User: The target is 8-oxo-dGTP diphosphatase from Capsulimonas.

Target sequence: MNIAIAIIKHPKDDRILIAQRKADVHLANFWEFPGGKCHPGETLRQAVRRETREEVGLEIDILEEWNSITHDYPGRTVTLFPFLCRALSDDARPLGNGKVAWVTVAELPNYEFPEANAPLIRRLLRSTVLTAAAV

Starting minibinder: SDEEDDRELRGFARRLEALVDRGASEDEFIALFAEFGRYVLRQGRKVREEPTPERVERFEKAKVALKLVYFFILLGFPPELVERVKRVYREIV

Folding the sequences together gives this model.
């Protein structure tokens, strides 16, 4: 199962957008990045733009594609395709989820994410840790 | 002094970067984390002795940095190797 993921930077700073799933799913209180599966005939880049619009109501510029991340669950395999993006506006809305938040990378440890996201979170943390050394 | 404490904090950041860049062993990361944890505890004591704005700011920065290193270790290493790290972190936080 291939999932396009949007890592969306705020238009004016380095905060990123996260969204919380609805409370009625079994991963209650878990946070995630906007994203989803491709529709038939849809590219991953098209999917990430559509999912972002549908889930949080934002238009984005795709800046780069990051390496995919594969996670094995019992009975299925999930592959995440992360895209670094910049939002064109900051008026995110929780259209398909319970909450949205603009957060710094340093705040990410305060949030719970599905285990499949661990390599992506680790990549985000690495760049912040290295930048903190510069100050 | 504040200057020495600032230099030491920057030193931890550079040492962490080096470990990450060369793909260092879990033991090396855990050792650095433990040493940095002791640094953070020292900064907390200095704040309790005299809470100058400079000391408070350094202590808060150091706690944030320690949390980032903790989470980086937790996400990247087997659970059995990180249990010591989890105990140390809980004692500081």
């Amino acid at each position: 199962m291939n999932i396009a993921i949007a890592i969306i930077k705020h238009p004016k700073d380095d905060r990123i957008l996260i969204a919380q799933r609805k409370a009625d799913v079994h991963l209650a209180n878990f946070w995630e990045f906007p994203g989803g599966k491709c529709h038939p005939g849809e590219t991953l880049r098209q999917a990430v733009r559509r999912e972002t619009r549908e889930e949080v109501g934002l238009e984005i510029d795709i800046l780069e594609e990051w390496n995919s991340i594969t996670h094995d669950y019992p009975g299925r395999t999930v592959t995440l395709f992360p895209f670094l993006c910049r939002a064109l506006s900051d008026d995110a809305r929780p259209l398909g989820n319970g909450k949205v938040a603009w957060v710094t990378v340093a705040e990410l440890p305060n949030y719970e994410f599905p285990e499949a996201n661990a390599p992506l979170i680790r990549r985000l943390l690495r760049s912040t840790v290295l930048t903190a050394a510069a100050v | 002094s504040d200057e020495e404490d600032d230099r030491e904090l920057r030193g931890f950041a550079r040492r962490l970067e080096a470990l990450v860049d060369r793909g260092a062993s879990e033991d090396e990361f855990i050792a650095l984390f433990a040493e940095f944890g002791r640094y953070v505890l020292r900064q907390g004591r200095k704040v309790r002795e005299e809470p100058t704005p400079e000391r408070v700011e350094r202590f808060e920065k150091a706690k944030v940095a320690l949390k980032l290193v903790y989470f980086f270790i937790l996400l990247g290493f087997p659970p059995e190797l990180v249990e010591r790290v989890k105990r140390v972190y809980r004692e500081i936080v």

Expert: Every structure and outcome here comes from a computer prediction, not from an experiment.

User: What happens with isoleucine in place of the binder's Ala13 and methionine in place of Phe72? Ala13, in helix 1, touches the target's Ala133; Phe72, in helix 3, lies against its Arg122 and Arg126.

Expert: Predicted affinity decreases, and the model cannot place the binder reliably. Losing the ring may matter, but either substitution could be responsible.

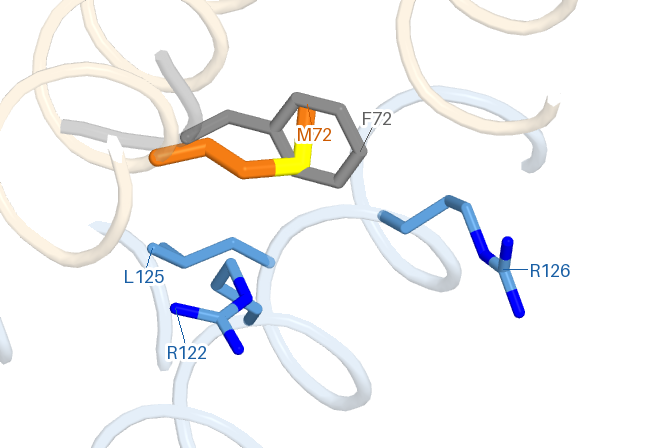
Methionine in place of Phe72 near the target's Arg122, Leu125 and Arg126, with the old side chain gray, the new orange and target residues blue. Each close-up shows one of several predicted models, with close polar atoms joined by dashes; the discussion ignores those that don't recur across predictions.

User: And tryptophan in place of that same Phe72?

Expert: This is predicted to improve binding and becomes the running best. Trp72 keeps both arginine contacts and a backbone hydrogen bond to the target's Arg122, while binder helix 1 shifts its contacts. The broader ring probably covers the long arginine side chains better.

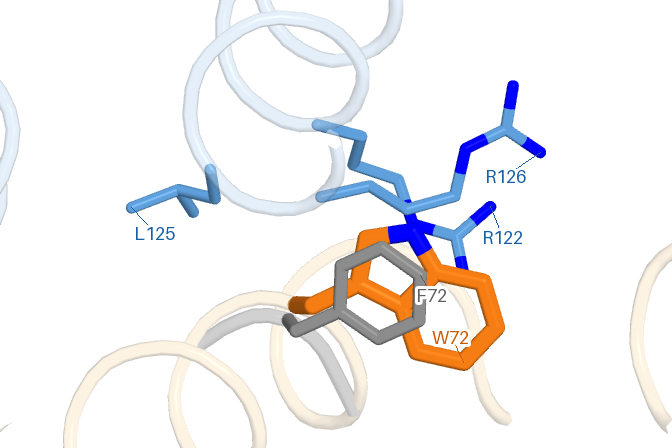
Tryptophan in place of Phe72, beside the target's Arg122, Leu125 and Arg126.

User: With Trp72 kept, what about isoleucine in place of Leu68, which meets the target's Ala106, Thr128 and Val129 from helix 3?

Expert: The substitution is predicted to be harmful. Ile68 trades the target's Thr128 for Leu125, and the binder's Glu17 loses its salt bridge to the target's Arg126, although the binder's Asp21 gains one. Shape seems to matter here beyond hydrophobicity.

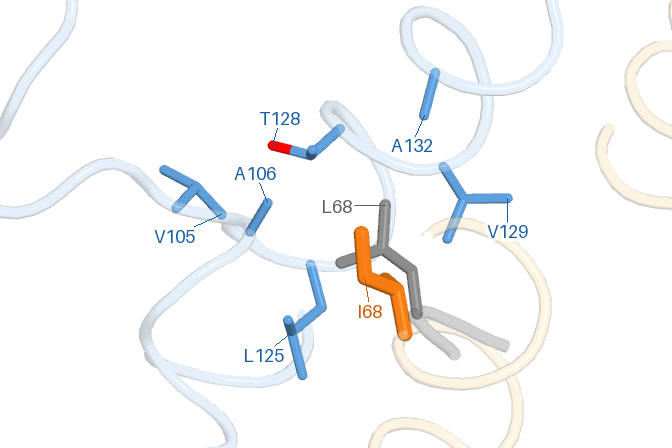
Isoleucine in place of Leu68, among the target's Ala106, Leu125, Thr128 and Val129.

User: What about methionine in place of Leu68, plus valine in place of Leu9, which touches the target's Ala133 from helix 1?

Expert: Predicted affinity decreases. Met68 adds the target's Leu125, and Val9 adds its Ala134 and Val135, but the binder's Glu17 again loses its salt bridge. That loss may outweigh the extra contacts.

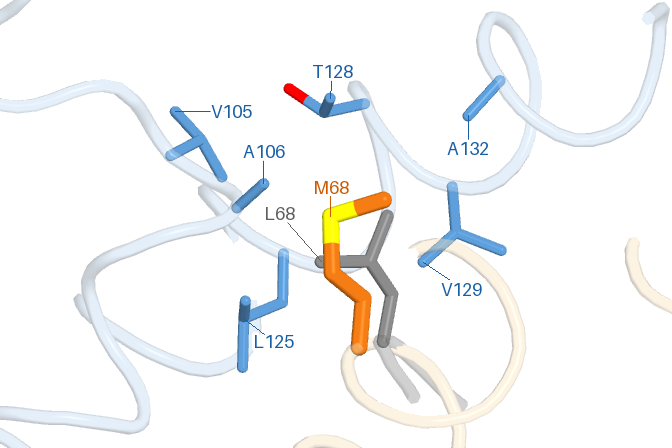
Methionine in place of Leu68, among the target's Ala106, Leu125, Thr128 and Val129.

User: Leu75, in helix 3, rests against the target's Ile121 and Arg122. How does isoleucine fare in its place?

Expert: It is predicted to impair binding severely, leaving no dependable complex. Isoleucine branches closer to the backbone, so it may not reach where leucine does.

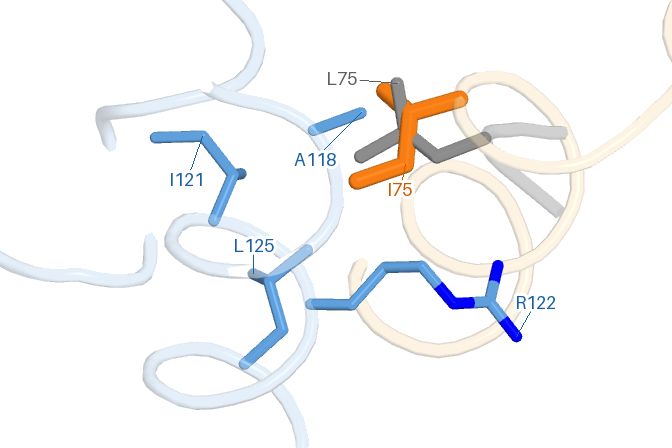
Isoleucine in place of Leu75, near the target's Ile121 and Arg122.

User: Suppose glutamine goes in place of Phe71, which touches the target's Pro109 from helix 3, and phenylalanine in place of Trp72, against the arginines?

Expert: Predicted affinity decreases sharply, and the binder's position becomes uncertain. Giving up tryptophan probably contributes, but glutamine's part cannot be separated.

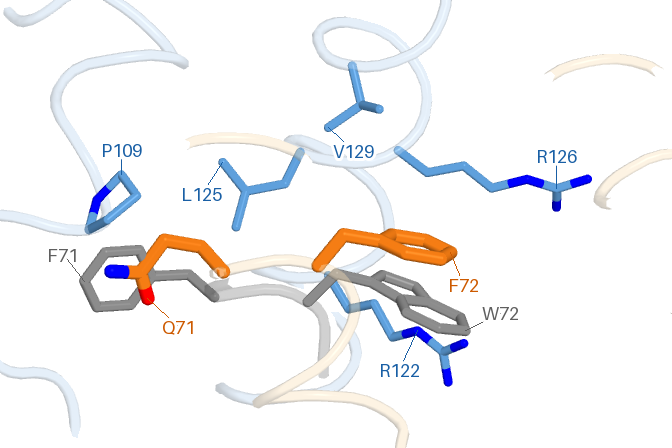
Phenylalanine in place of Trp72 and glutamine in place of Phe71, near the target's Pro109, Arg122 and Arg126.

User: Glu17, in helix 1, touches the target's Leu130 and forms that salt bridge with its Arg126. What does leucine do in its place?

Expert: It is predicted to be harmful. Leu17 touches both residues and the target's Val129, but cannot pair with a charge, and the binder's Val20 loses contact with that arginine. An acid probably suits this spot better.

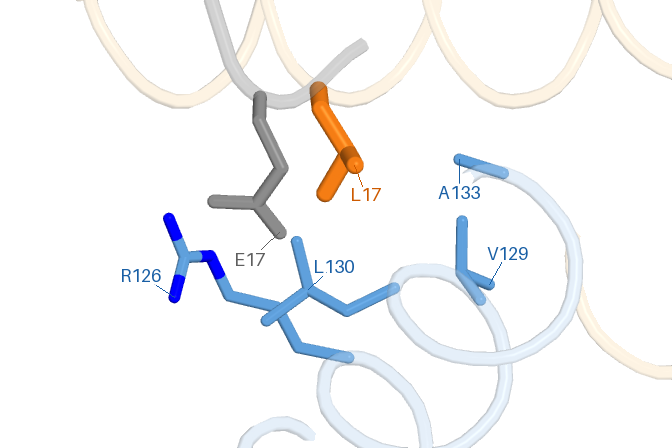
Leucine in place of Glu17, beside the target's Arg126, Val129 and Leu130.

User: How about methionine in place of Phe71, by the target's Pro109, and glutamine in place of Trp72, on its arginines?

Expert: The pair is predicted to impair binding greatly, with no trustworthy arrangement of the chains. Two rings disappear together, so either loss could explain it.

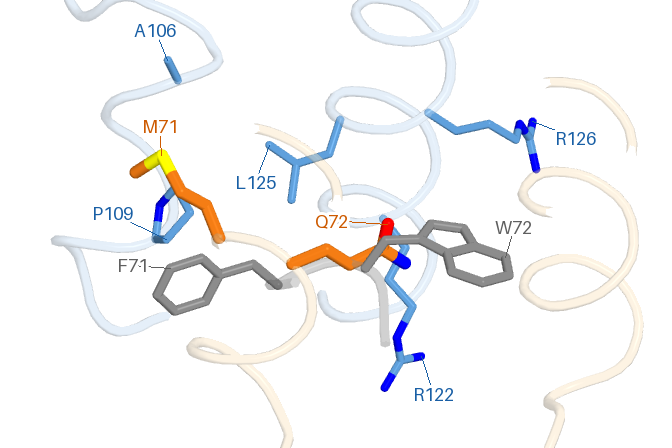
Glutamine in place of Trp72 and methionine in place of Phe71, near the target's Pro109, Arg122 and Arg126.

User: And glutamine in place of Trp72 alone?

Expert: Predicted affinity again decreases steeply, with no reliable complex, so this substitution is enough by itself. Glutamine can form hydrogen bonds, but the target's arginines apparently favor a broad aromatic face.

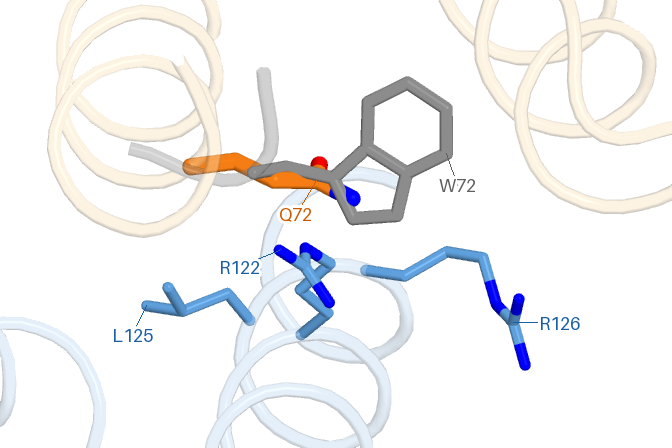
Glutamine in place of Trp72, near the target's Arg122, Leu125 and Arg126.

User: What about phenylalanine in place of both Lys67 and Leu68? In helix 3, Lys67 touches the target's Pro109, and Leu68 its Ala106, Thr128 and Val129.

Expert: This candidate is predicted to be very harmful, and its placement is unresolved. Two adjacent rings may crowd the interface, though neither is tested alone.

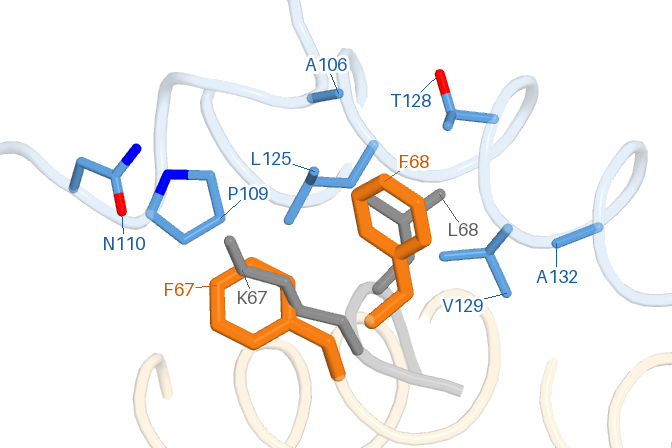
Phenylalanine in place of Leu68 and Lys67, near the target's Ala106, Pro109 and Val129.

User: Gly76, in helix 3, only grazes the target's Arg122. What if glutamine takes its place?

Expert: A large decrease in affinity is predicted, with no convincing docking. So faint a contact explains little; perhaps there is no room for a side chain, or the turn out of the helix needs glycine's flexibility.

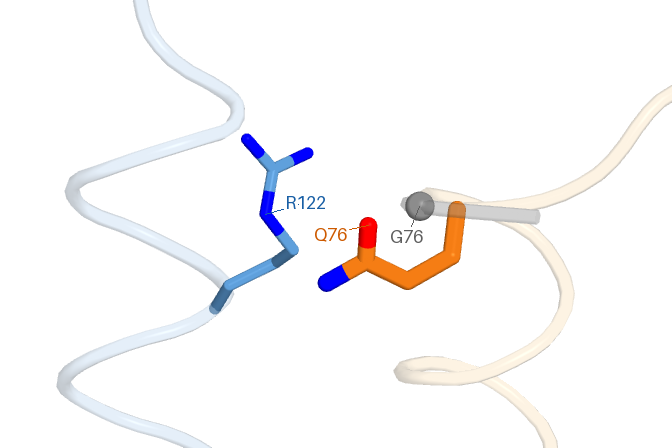
Glutamine in place of Gly76, near the target's Arg122.

User: Also in helix 3, consider valine in place of Ala65, which brushes the target's Val129 and Ala132, and glycine in place of Lys67, by its Pro109.

Expert: These are predicted to impair binding badly, and the model settles on no clear complex. Both residues favor helices less than those they replace, which may unsettle helix 3.

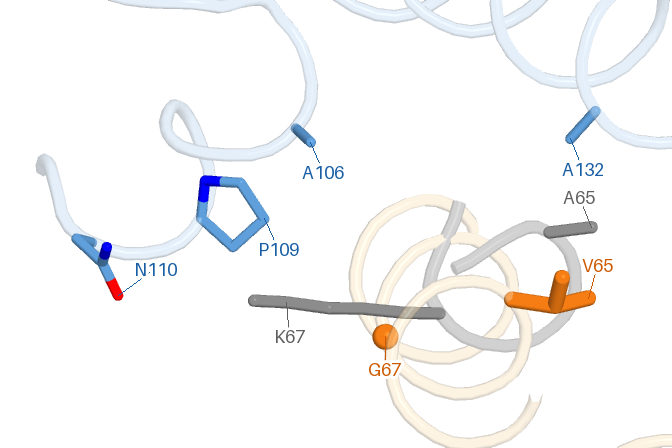
Glycine in place of Lys67 and valine in place of Ala65, near the target's Pro109 and Ala132.

User: What about leucine in place of Val64, which skims the target's Ala106 and Ala132 from helix 3, with glutamine in place of Phe71, by its Pro109?

Expert: Predicted affinity increases greatly, making this the running best. Leu64 settles against the target's Ala132, while Gln71 touches its Pro109 and Leu125 and hydrogen-bonds to its Ala106 backbone. Longer reach and a polar anchor may both help. Gln71 fared poorly alongside Phe72 and Val64, so its value may depend on its neighbors.

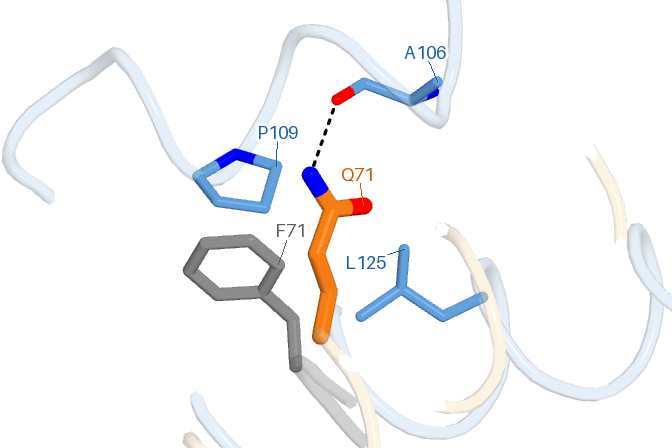
Glutamine in place of Phe71, beside the target's Ala106, Pro109 and Leu125.

User: On that design, what about serine in place of Arg10 and tyrosine in place of Phe77? Arg10, in helix 1, grazes the target's Ala133 and Val135; Phe77, in a loop, grazes its Arg122.

Expert: Together they are predicted to be strongly harmful. Both positions remain marginal, the binder's Leu16 loses the target's Val129, and the binder's Asp21 gains a salt bridge to the target's Arg126. These contacts do not explain so large a drop.

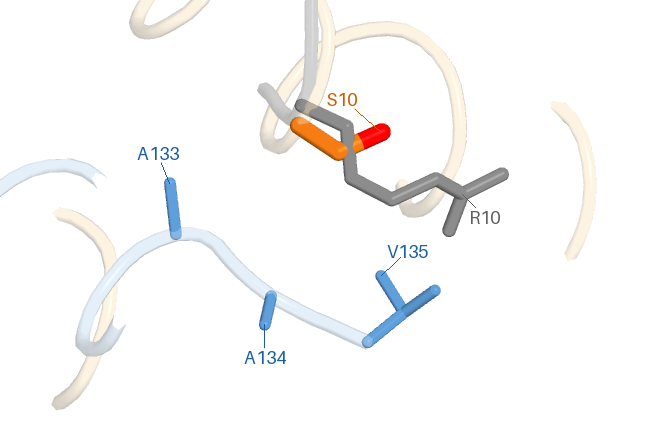
Serine in place of Arg10, near the target's Ala133, Ala134 and Val135.

User: In helix 1, suppose phenylalanine goes in place of Leu16, which touches the target's Val129, and aspartate in place of Glu17, which meets its Arg126 and Leu130?

Expert: The pair is predicted to be helpful and becomes the running best. Phe16 reaches the target's Arg126 as well as Val129. Asp17 keeps the salt bridge and the Leu130 contact, adding a backbone hydrogen bond to that arginine. A ring and a shorter acid may hold it more snugly, though neither earns the credit alone.

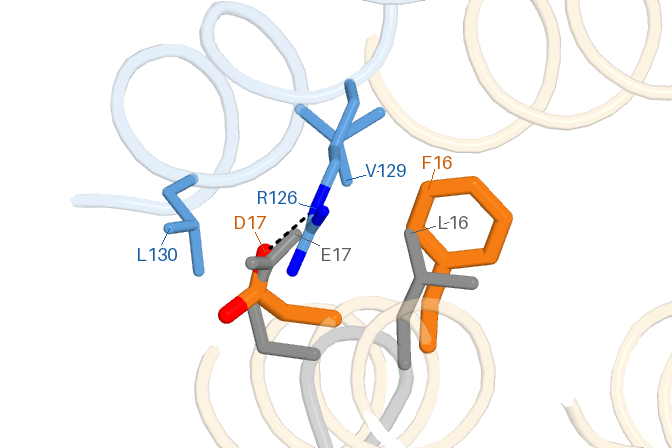
Aspartate in place of Glu17 and phenylalanine in place of Leu16, beside the target's Arg126, Val129 and Leu130.

User: Keeping those, what about tyrosine in place of Asp21, just within reach of the target's Arg126 from helix 1, and aspartate in place of Trp72, now against its Arg122, Leu125 and Arg126?

Expert: Predicted affinity decreases drastically, and no credible complex emerges. A small acid probably cannot replace the ring's coverage, even between arginines, though Tyr21 may contribute.

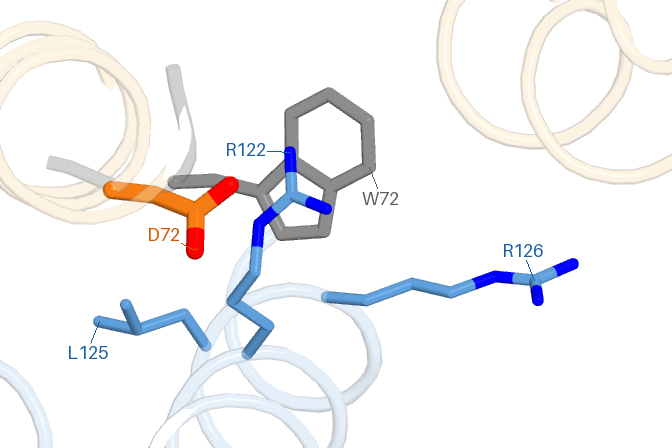
Aspartate in place of Trp72, overlaid on the earlier design's pose near the target's Arg122, Leu125 and Arg126.

User: And valine in place of Ala13, now touching the target's Val129 and Leu130, with phenylalanine in place of Trp72, on its arginines and Leu125?

Expert: This is predicted to impair binding. Val13 adds the target's Ala133, and Phe72 keeps tryptophan's partners. The smaller ring may cover them less fully, as the earlier single substitution suggests, but valine could share the blame.

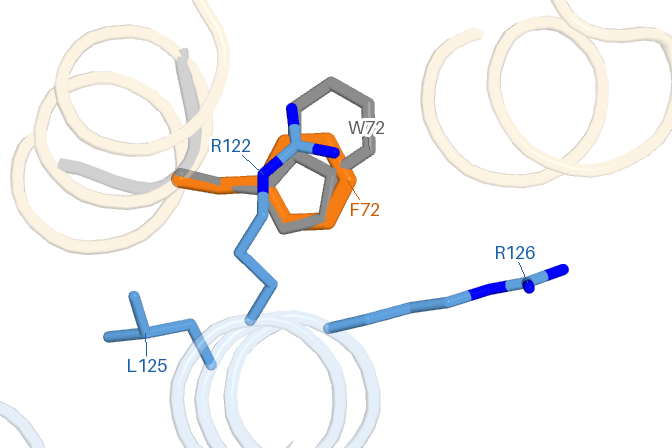
Phenylalanine in place of Trp72, beside the target's Arg122, Leu125 and Arg126.

User: Which design comes out best overall?

Expert: The one carrying Phe16, Asp17, Leu64, Gln71 and Trp72. Its modelled interface is confident, and its predicted affinity increases greatly over the start.

Final sequence: SDEEDDRELRGFARRFDALVDRGASEDEFIALFAEFGRYVLRQGRKVREEPTPERVERFEKAKLALKLVYQWILLGFPPELVERVKRVYREIV

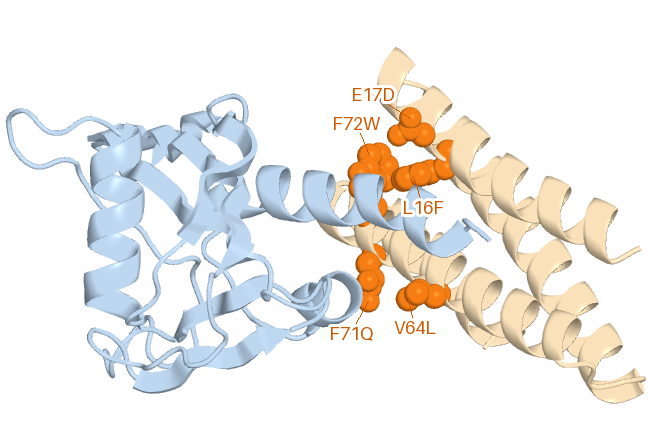
The final complex, with the target pale blue, the binder pale orange and side chains that differ from the start as orange spheres.

User: What does this target want from a binder?

Expert: The predictions favor binder helices 1 and 3 lying against the target's helix from Ile121 to Ala133. The clearest preferences are tryptophan at binder position 72, across the target's Arg122, Leu125 and Arg126; leucines at 68 and 75, against its Val129 and Ile121 respectively; and an acid at 17, paired with its Arg126.

Two further gains are supported only as pairs: Phe16 with Asp17 around the target's Arg126, and Leu64 with Gln71, reaching its Ala132 and Ala106 backbone.

The predictions argue against smaller or polar side chains at binder position 72, isoleucine at 68 or 75, a hydrophobic replacement for the acid at 17, and growth at Gly76. Extra contacts alone are a poor guide; what seems to count is matching shape and charge, especially around the target's two arginines.